# Shaping a minibinder against a Rothia tail assembly chaperone

The starting design was a 94-residue minibinder that laid its first helix against a tail assembly chaperone from Rothia, with its second helix supporting the edge of the interface.

Target sequence: MTKKVAAEPVVDLPEFTELDGHDLLIAPWELKTGQRTRLAGRLNVIRQLSEKHGEDSLEAMDGIADLLDFVSEHYATDPGAWEDWARDKQLDALVTLVGAYMQASGKSQPSSNQR

Starting binder sequence: DDPNDSPEIKAAKREVRRLQFKVNVATFMLVGAKMVLLNKLEQLRRAGPSAESDRLRRQAIRKYKAQKRHWRGKHDKAFAELMAAKAKLAALLN

The two are predicted to dock like this:
Amino acid sequence: MTKKVAAEPVVDLPEFTELDGHDLLIAPWELKTGQRTRLAGRLNVIRQLSEKHGEDSLEAMDGIADLLDFVSEHYATDPGAWEDWARDKQLDALVTLVGAYMQASGKSQPSSNQR
Amino acid sequence: DDPNDSPEIKAAKREVRRLQFKVNVATFMLVGAKMVLLNKLEQLRRAGPSAESDRLRRQAIRKYKAQKRHWRGKHDKAFAELMAAKAKLAALLN
């Protein structure tokens, strides 16, 4: 609950399972520790680029694009379907989908995983 | 995107898209900051209890709070601007 309250400025971020393209990625609640660690590492790179160059910089945007490519390359369940879907998408659509993906990965699908 | 839109409507649509993107990036970074924290806390739990792990845990929480404050500020500003831009577009379309 408090995590949702802290994230309430993101009310315009649709639920992952309601977004176009959501079924092209492995279920976010199934991400393993190593997969989450790799995402966290890439998010840290984006943070560092944003601090150094500004959040609107080409470097920060390149970092975001690299994270999106990483997610699509390693977490797409059907690369051909992903490639067809993504071919004409704008960066904003990918940011929205992967943002929702990361938000959903913080939720446990099994109710016992809060420890 | 509609070729029949007036230049004024086209400009308003571009501004809405620009601001929507800024909101979405800030949201992305907020979610990301939380994910970085949770991953670091998991890593420290695996390393086991120690004075060093306690210190690093406190450091990670402080860094997260700073990042959260920063990106919430960016988000809230961009969101307010987006709402105003959407209202302007709606007025132009009606």

Binder F28 sat among target L43, L67, V95, V98, G99 and M102. On either side, binder F21, V31 and M35 extended this largely hydrophobic contact, while binder W71 and K74 met target E55. All structures and effects described here were predicted by computation, and none was checked in an experiment.

## Along the first helix

The first mutation, N39→D, replaced a binder asparagine that hydrogen-bonded to target T37 and touched A40. It was predicted to be helpful, and the variant became the current lead. The aspartate kept the hydrogen bond and formed a salt bridge with target R36, a plausible source of the gain, although binder R18 also picked up a salt bridge with target D56.

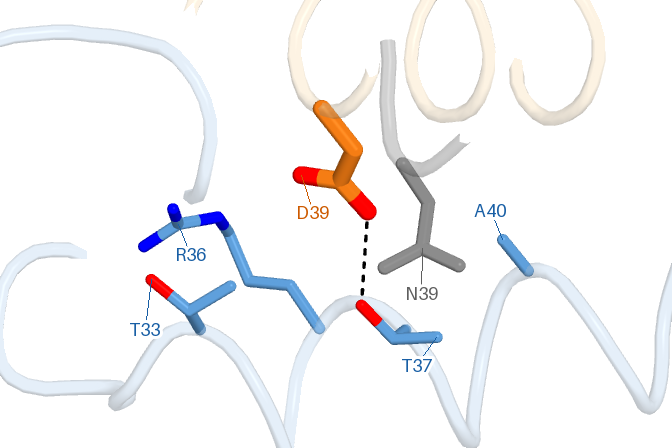
N39→D beside target T33, R36, T37 and A40, with the old side chain gray, the new one orange and target residues blue. Here and below, any dashes link polar atoms that lie close in one sampled model; the text goes by what most predictions agree on, which may be fewer bonds.

M29→E changed a methionine lying against target I46 and R47. The variant was expected to be a weaker binder. Glutamate stayed near R47 without forming a salt bridge and lost I46, so it probably gave up hydrophobic contact for little return.

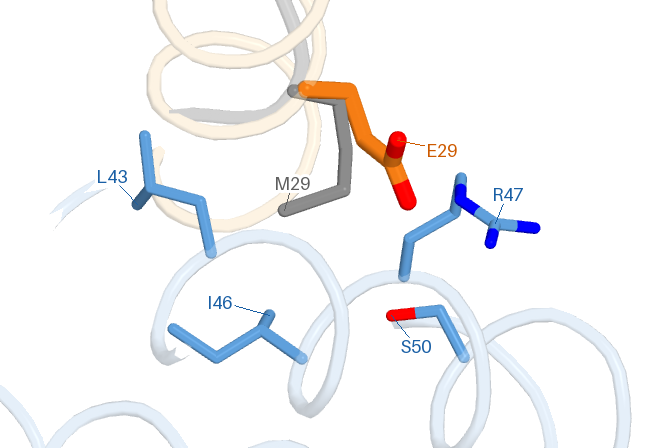
M29→E near target L43, I46, R47 and S50.

In L38→I/R57→A, the leucine had rested on target A6 and G106, and the arginine had grazed T2. The pair was predicted to be harmless but was not kept. Isoleucine only brushed A6 and alanine made no lasting contact, suggesting that these peripheral interactions mattered little.

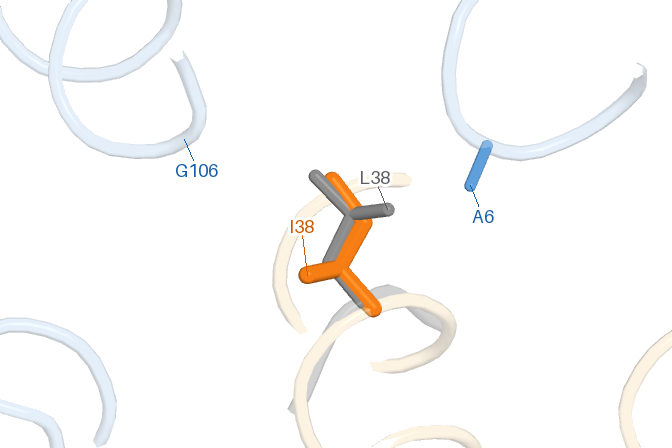
L38→I with target A6 and G106.

F28→H/L38→R altered both the ring in the target's hydrophobic pocket and the leucine beside target A6 and G106. This was computed to be strongly unfavorable, and the binder could no longer be placed reliably. Putting a smaller, polar ring in the pocket was the likelier cause, but neither mutation was tried alone.

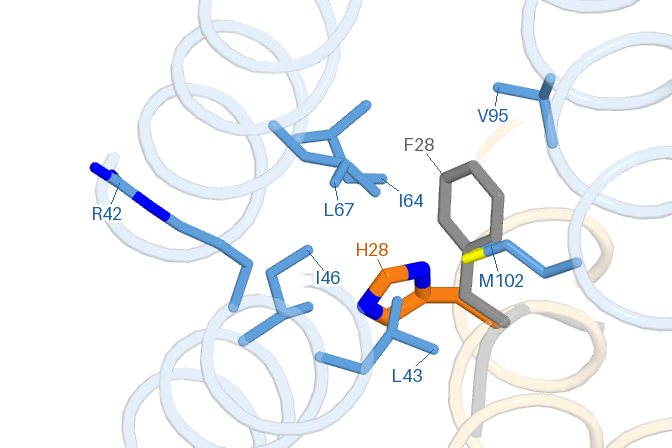
F28→H, laid onto the earlier design's pose, among target L43, I64, L67, V95 and M102.

M29→I/V36→E replaced the methionine on target I46 and R47, along with a valine that by then only skimmed A40. Expected to be a stronger binder, this variant became the current lead. Binder I29 retained target R47, while E36 found no steady partner. Elsewhere, binder V31 gained target L43 and binder W71 gained target E51, so the benefit may have come from a resettling of the interface.

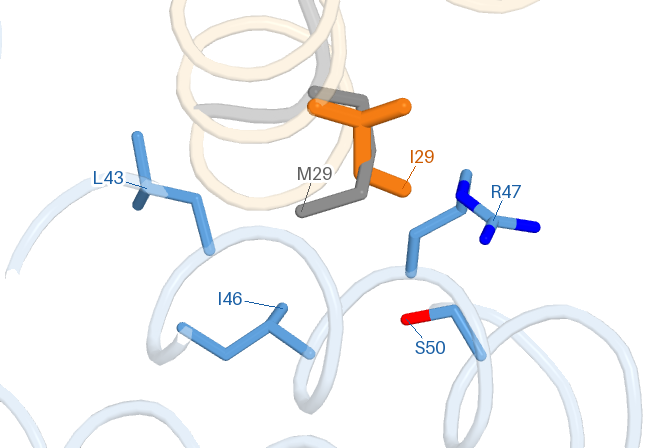
M29→I beside target L43, I46, R47 and S50.

In V25→D/D39→S, the valine had touched target E55, and the aspartate had only faint contact left with T37 and A40. The result was computed to be neutral, and the lead stood. Binder D25 stayed on target E55 and hydrogen-bonded to S50, whereas binder S39 disengaged. A gain and a loss may have cancelled, or both may have been small.

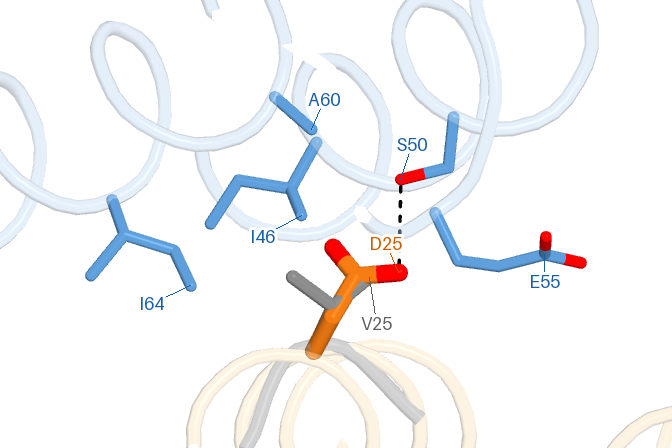
V25→D near target I46, S50, E55, A60 and I64.

T27→V exchanged a threonine on target L13 for a nonpolar residue of similar shape. It was predicted to be harmless and was not retained. Valine reached target V11 as well as L13, and the hydroxyl seemed dispensable.

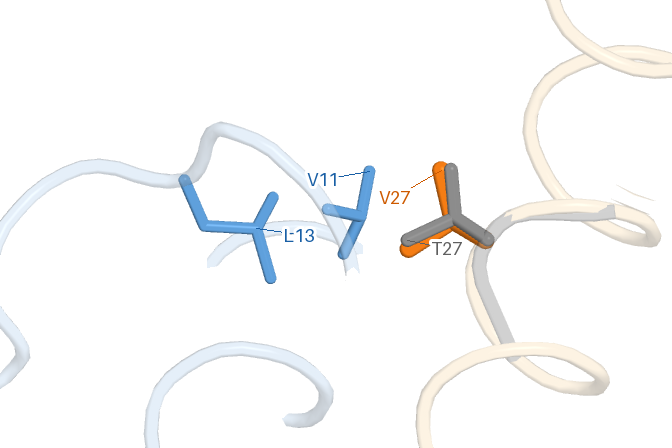
T27→V with target V11 and L13.

## The hydrophobic center and its acidic rim

M35→F replaced a methionine nestled against target L39, A40 and M102. The mutation was predicted to be harmful. The ring reached target R36, S105 and G106 but lost L39, and binder L30 and Y64 slipped off target V11 and V10, respectively. A rigid ring probably fitted less easily than a flexible chain.

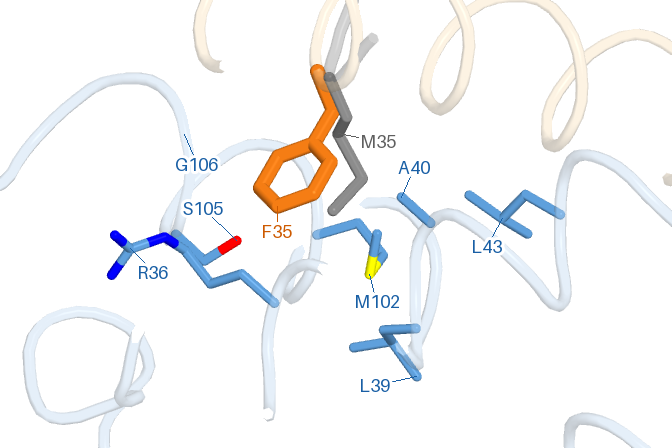
M35→F among target R36, L39, A40, M102, S105 and G106.

K22→E/W71→Y changed a lysine beside target E55 and D56 and a tryptophan on target E51 and E55. A weaker binder was expected. Binder E22 brought negative charge close to target D56, while the tyrosine hydrogen-bonded to E51 but lost the tryptophan's packing. Either repulsion or the smaller ring could have been responsible.

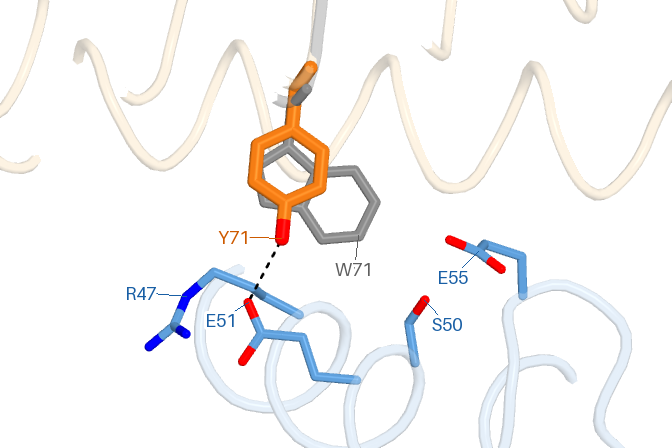
W71→Y near target R47, S50, E51 and E55.

V31→W enlarged a side chain that touched target L43 and M102. It was computed to be highly unfavorable. Tryptophan kept M102 but left L43 for target V10 and Q103, suggesting that it was too large to settle where valine had been.

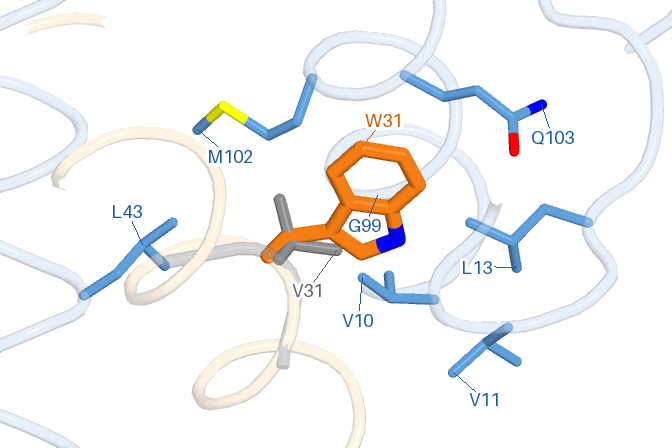
V31→W among target V10, L43, M102 and Q103.

Q20→K replaced a glutamine that lay against target D92 and hydrogen-bonded to it. Binding was expected to be about as strong, and the lead was unchanged. Lysine formed a salt bridge with D92, apparently trading one polar interaction for another of similar worth.

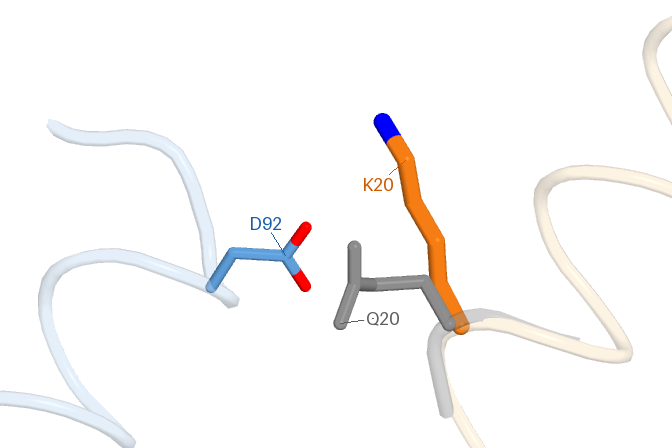
Q20→K beside target D92.

In N24→V/R57→H, the asparagine had contacted target V95, and the arginine had just reached M1 and T2. Predicted to be harmless, the pair was also left behind. Valine added target I64, histidine had no steady contact, and binder Q20 lost its packing against target D92, perhaps offsetting any gain.

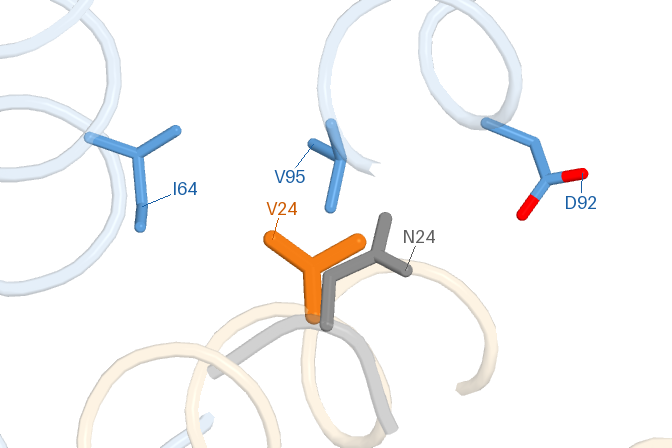
N24→V with target I64, D92 and V95.

## Around target R36 and the N-terminal stretch

D39→I revisited the aspartate in light contact with target T37 and A40. The mutation was computed to be favorable and entered the current lead. Isoleucine packed against target R36 and T37. Polar residues have carbon-rich surfaces too, and covering these probably offered more than an aspartate whose earlier salt bridge had faded.

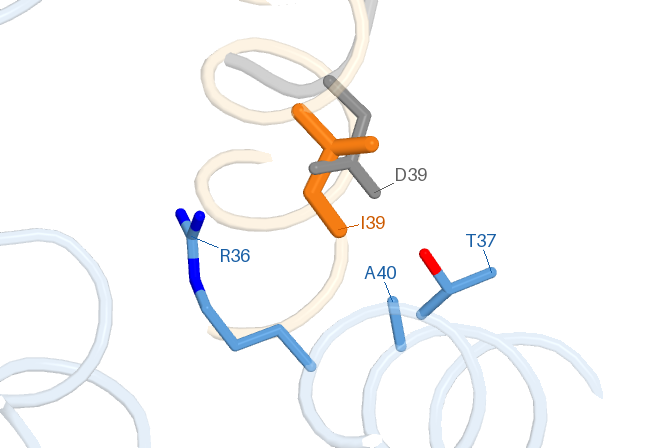
D39→I beside target R36, T37 and A40.

V31→I added one carbon to a valine that now touched only target M102. This variant was expected to be a stronger binder and took over as the current lead. Isoleucine reached target V11, L43, G99 and M102, and binder F28 regained target M102. The modest enlargement seemed to fill a space that could not accommodate tryptophan.

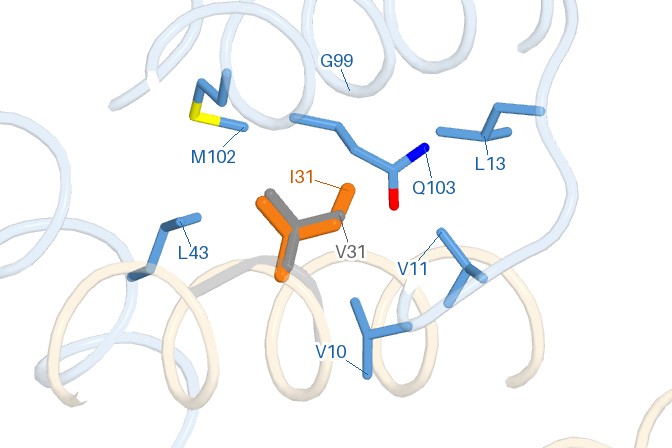
V31→I among target V11, L43, G99 and M102.

R72→E reversed the charge of a residue hydrogen-bonded to the backbone of target V10. It was predicted to be harmless and was not adopted. Glutamate only grazed V10, but binder K34 gained a hydrogen bond to the backbone of target V5, which may have compensated.

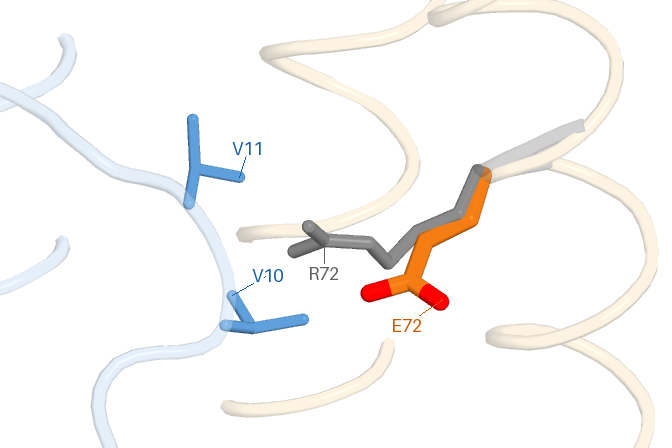
R72→E near target V10 and V11.

I31→M/Y64→I replaced the isoleucine among target V11, L43, G99 and M102, and a tyrosine on target V5 and V10. A much weaker binder was expected. Methionine touched only target Q103, the new isoleucine disengaged, and binder L30 and K34 lost target V11 and A6, respectively. Both the center and the hold on the target's N-terminal stretch appeared to loosen, though the two mutations' shares could not be separated.

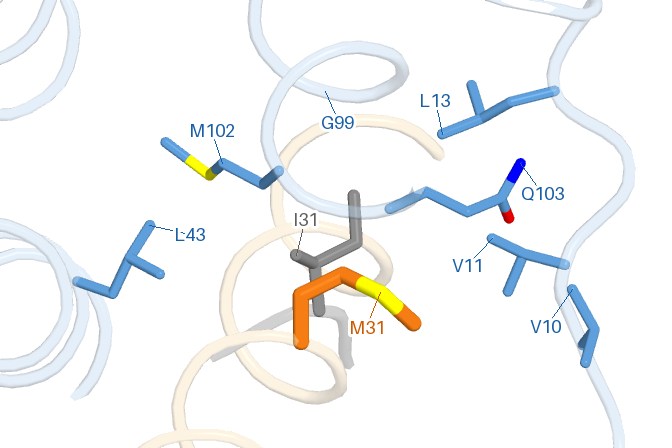
I31→M among target V11, L43, G99, M102 and Q103.

## The middle of the first helix

In N24→L/T27→I, the asparagine had lain on target V95 and the threonine on V11 and L13. The pair was computed to be neutral and was not kept. Leucine added target L91 and D92, while isoleucine lost L13 and binder Q20 lost its packing on target D92. The contacts seemed merely to have been redistributed.

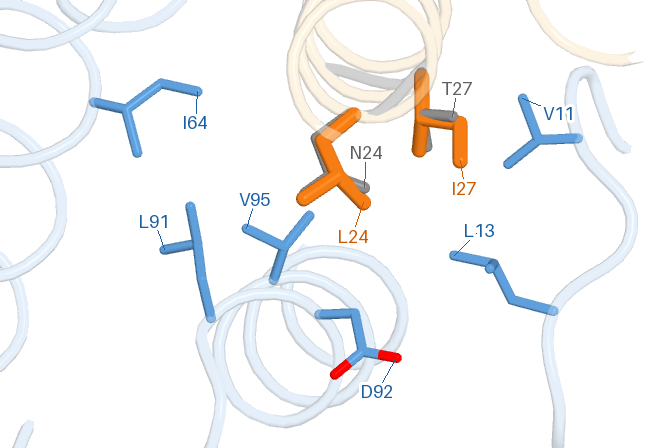
N24→L/T27→I with target V11, L13, L91, D92 and V95.

K22→I/I31→E changed the lysine on target E55 and D56 and the isoleucine among target V11, L43, G99 and M102. The combination was predicted to be harmful. Binder I22 kept the lysine's neighbors, while E31 hydrogen-bonded to target Q103 but lost L43 and G99. Placing a charge in nonpolar surroundings was probably costly, though removing the lysine from an acidic patch may also have mattered.

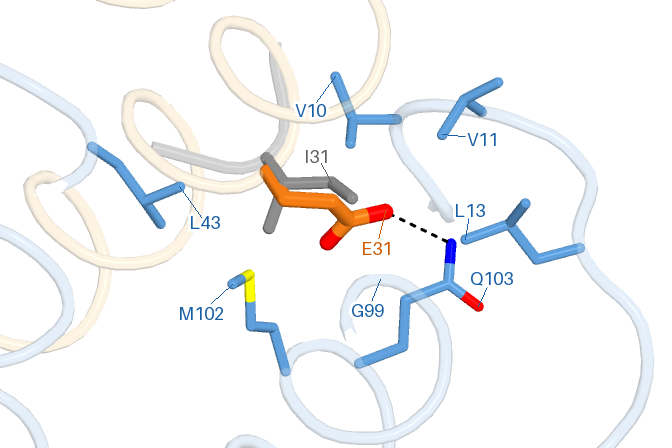
I31→E among target V11, L43, G99, M102 and Q103.

## The interface as a whole

The best design carried M29→I/V31→I/V36→E/N39→I. It was expected to be a much stronger binder than the start, and its interface was predicted with confidence.

Final binder sequence: DDPNDSPEIKAAKREVRRLQFKVNVATFILIGAKMELLIKLEQLRRAGPSAESDRLRRQAIRKYKAQKRHWRGKHDKAFAELMAAKAKLAALLN

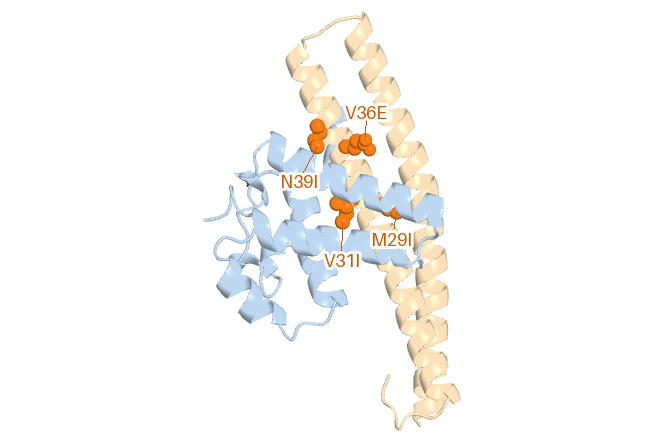
The final complex, with the target pale blue, the binder pale orange and side chains that differ from the start as orange spheres.

The predictions favored a hydrophobic stripe along the binder's first helix: phenylalanine at 28 in the pocket, isoleucine at 31, flexible methionine at 35 and isoleucine at 39 against target R36 and T37. Binder F21 extended the stripe but was never varied, and I29 and E36 were supported only as a pair. At the edges, the favored design kept binder K22 and W71 by the acidic patch around target E55, and binder L30, K34 and Y64 on the target's N-terminal stretch.

Binder positions 20, 24, 27, 57 and 72 tolerated the changes tried without predicted gain. The predictions argued against large rings at 31 and 35 and glutamate at 29 and, less directly because the mutations came in pairs, against polar residues at 28 or 31 and negative charge next to target D56.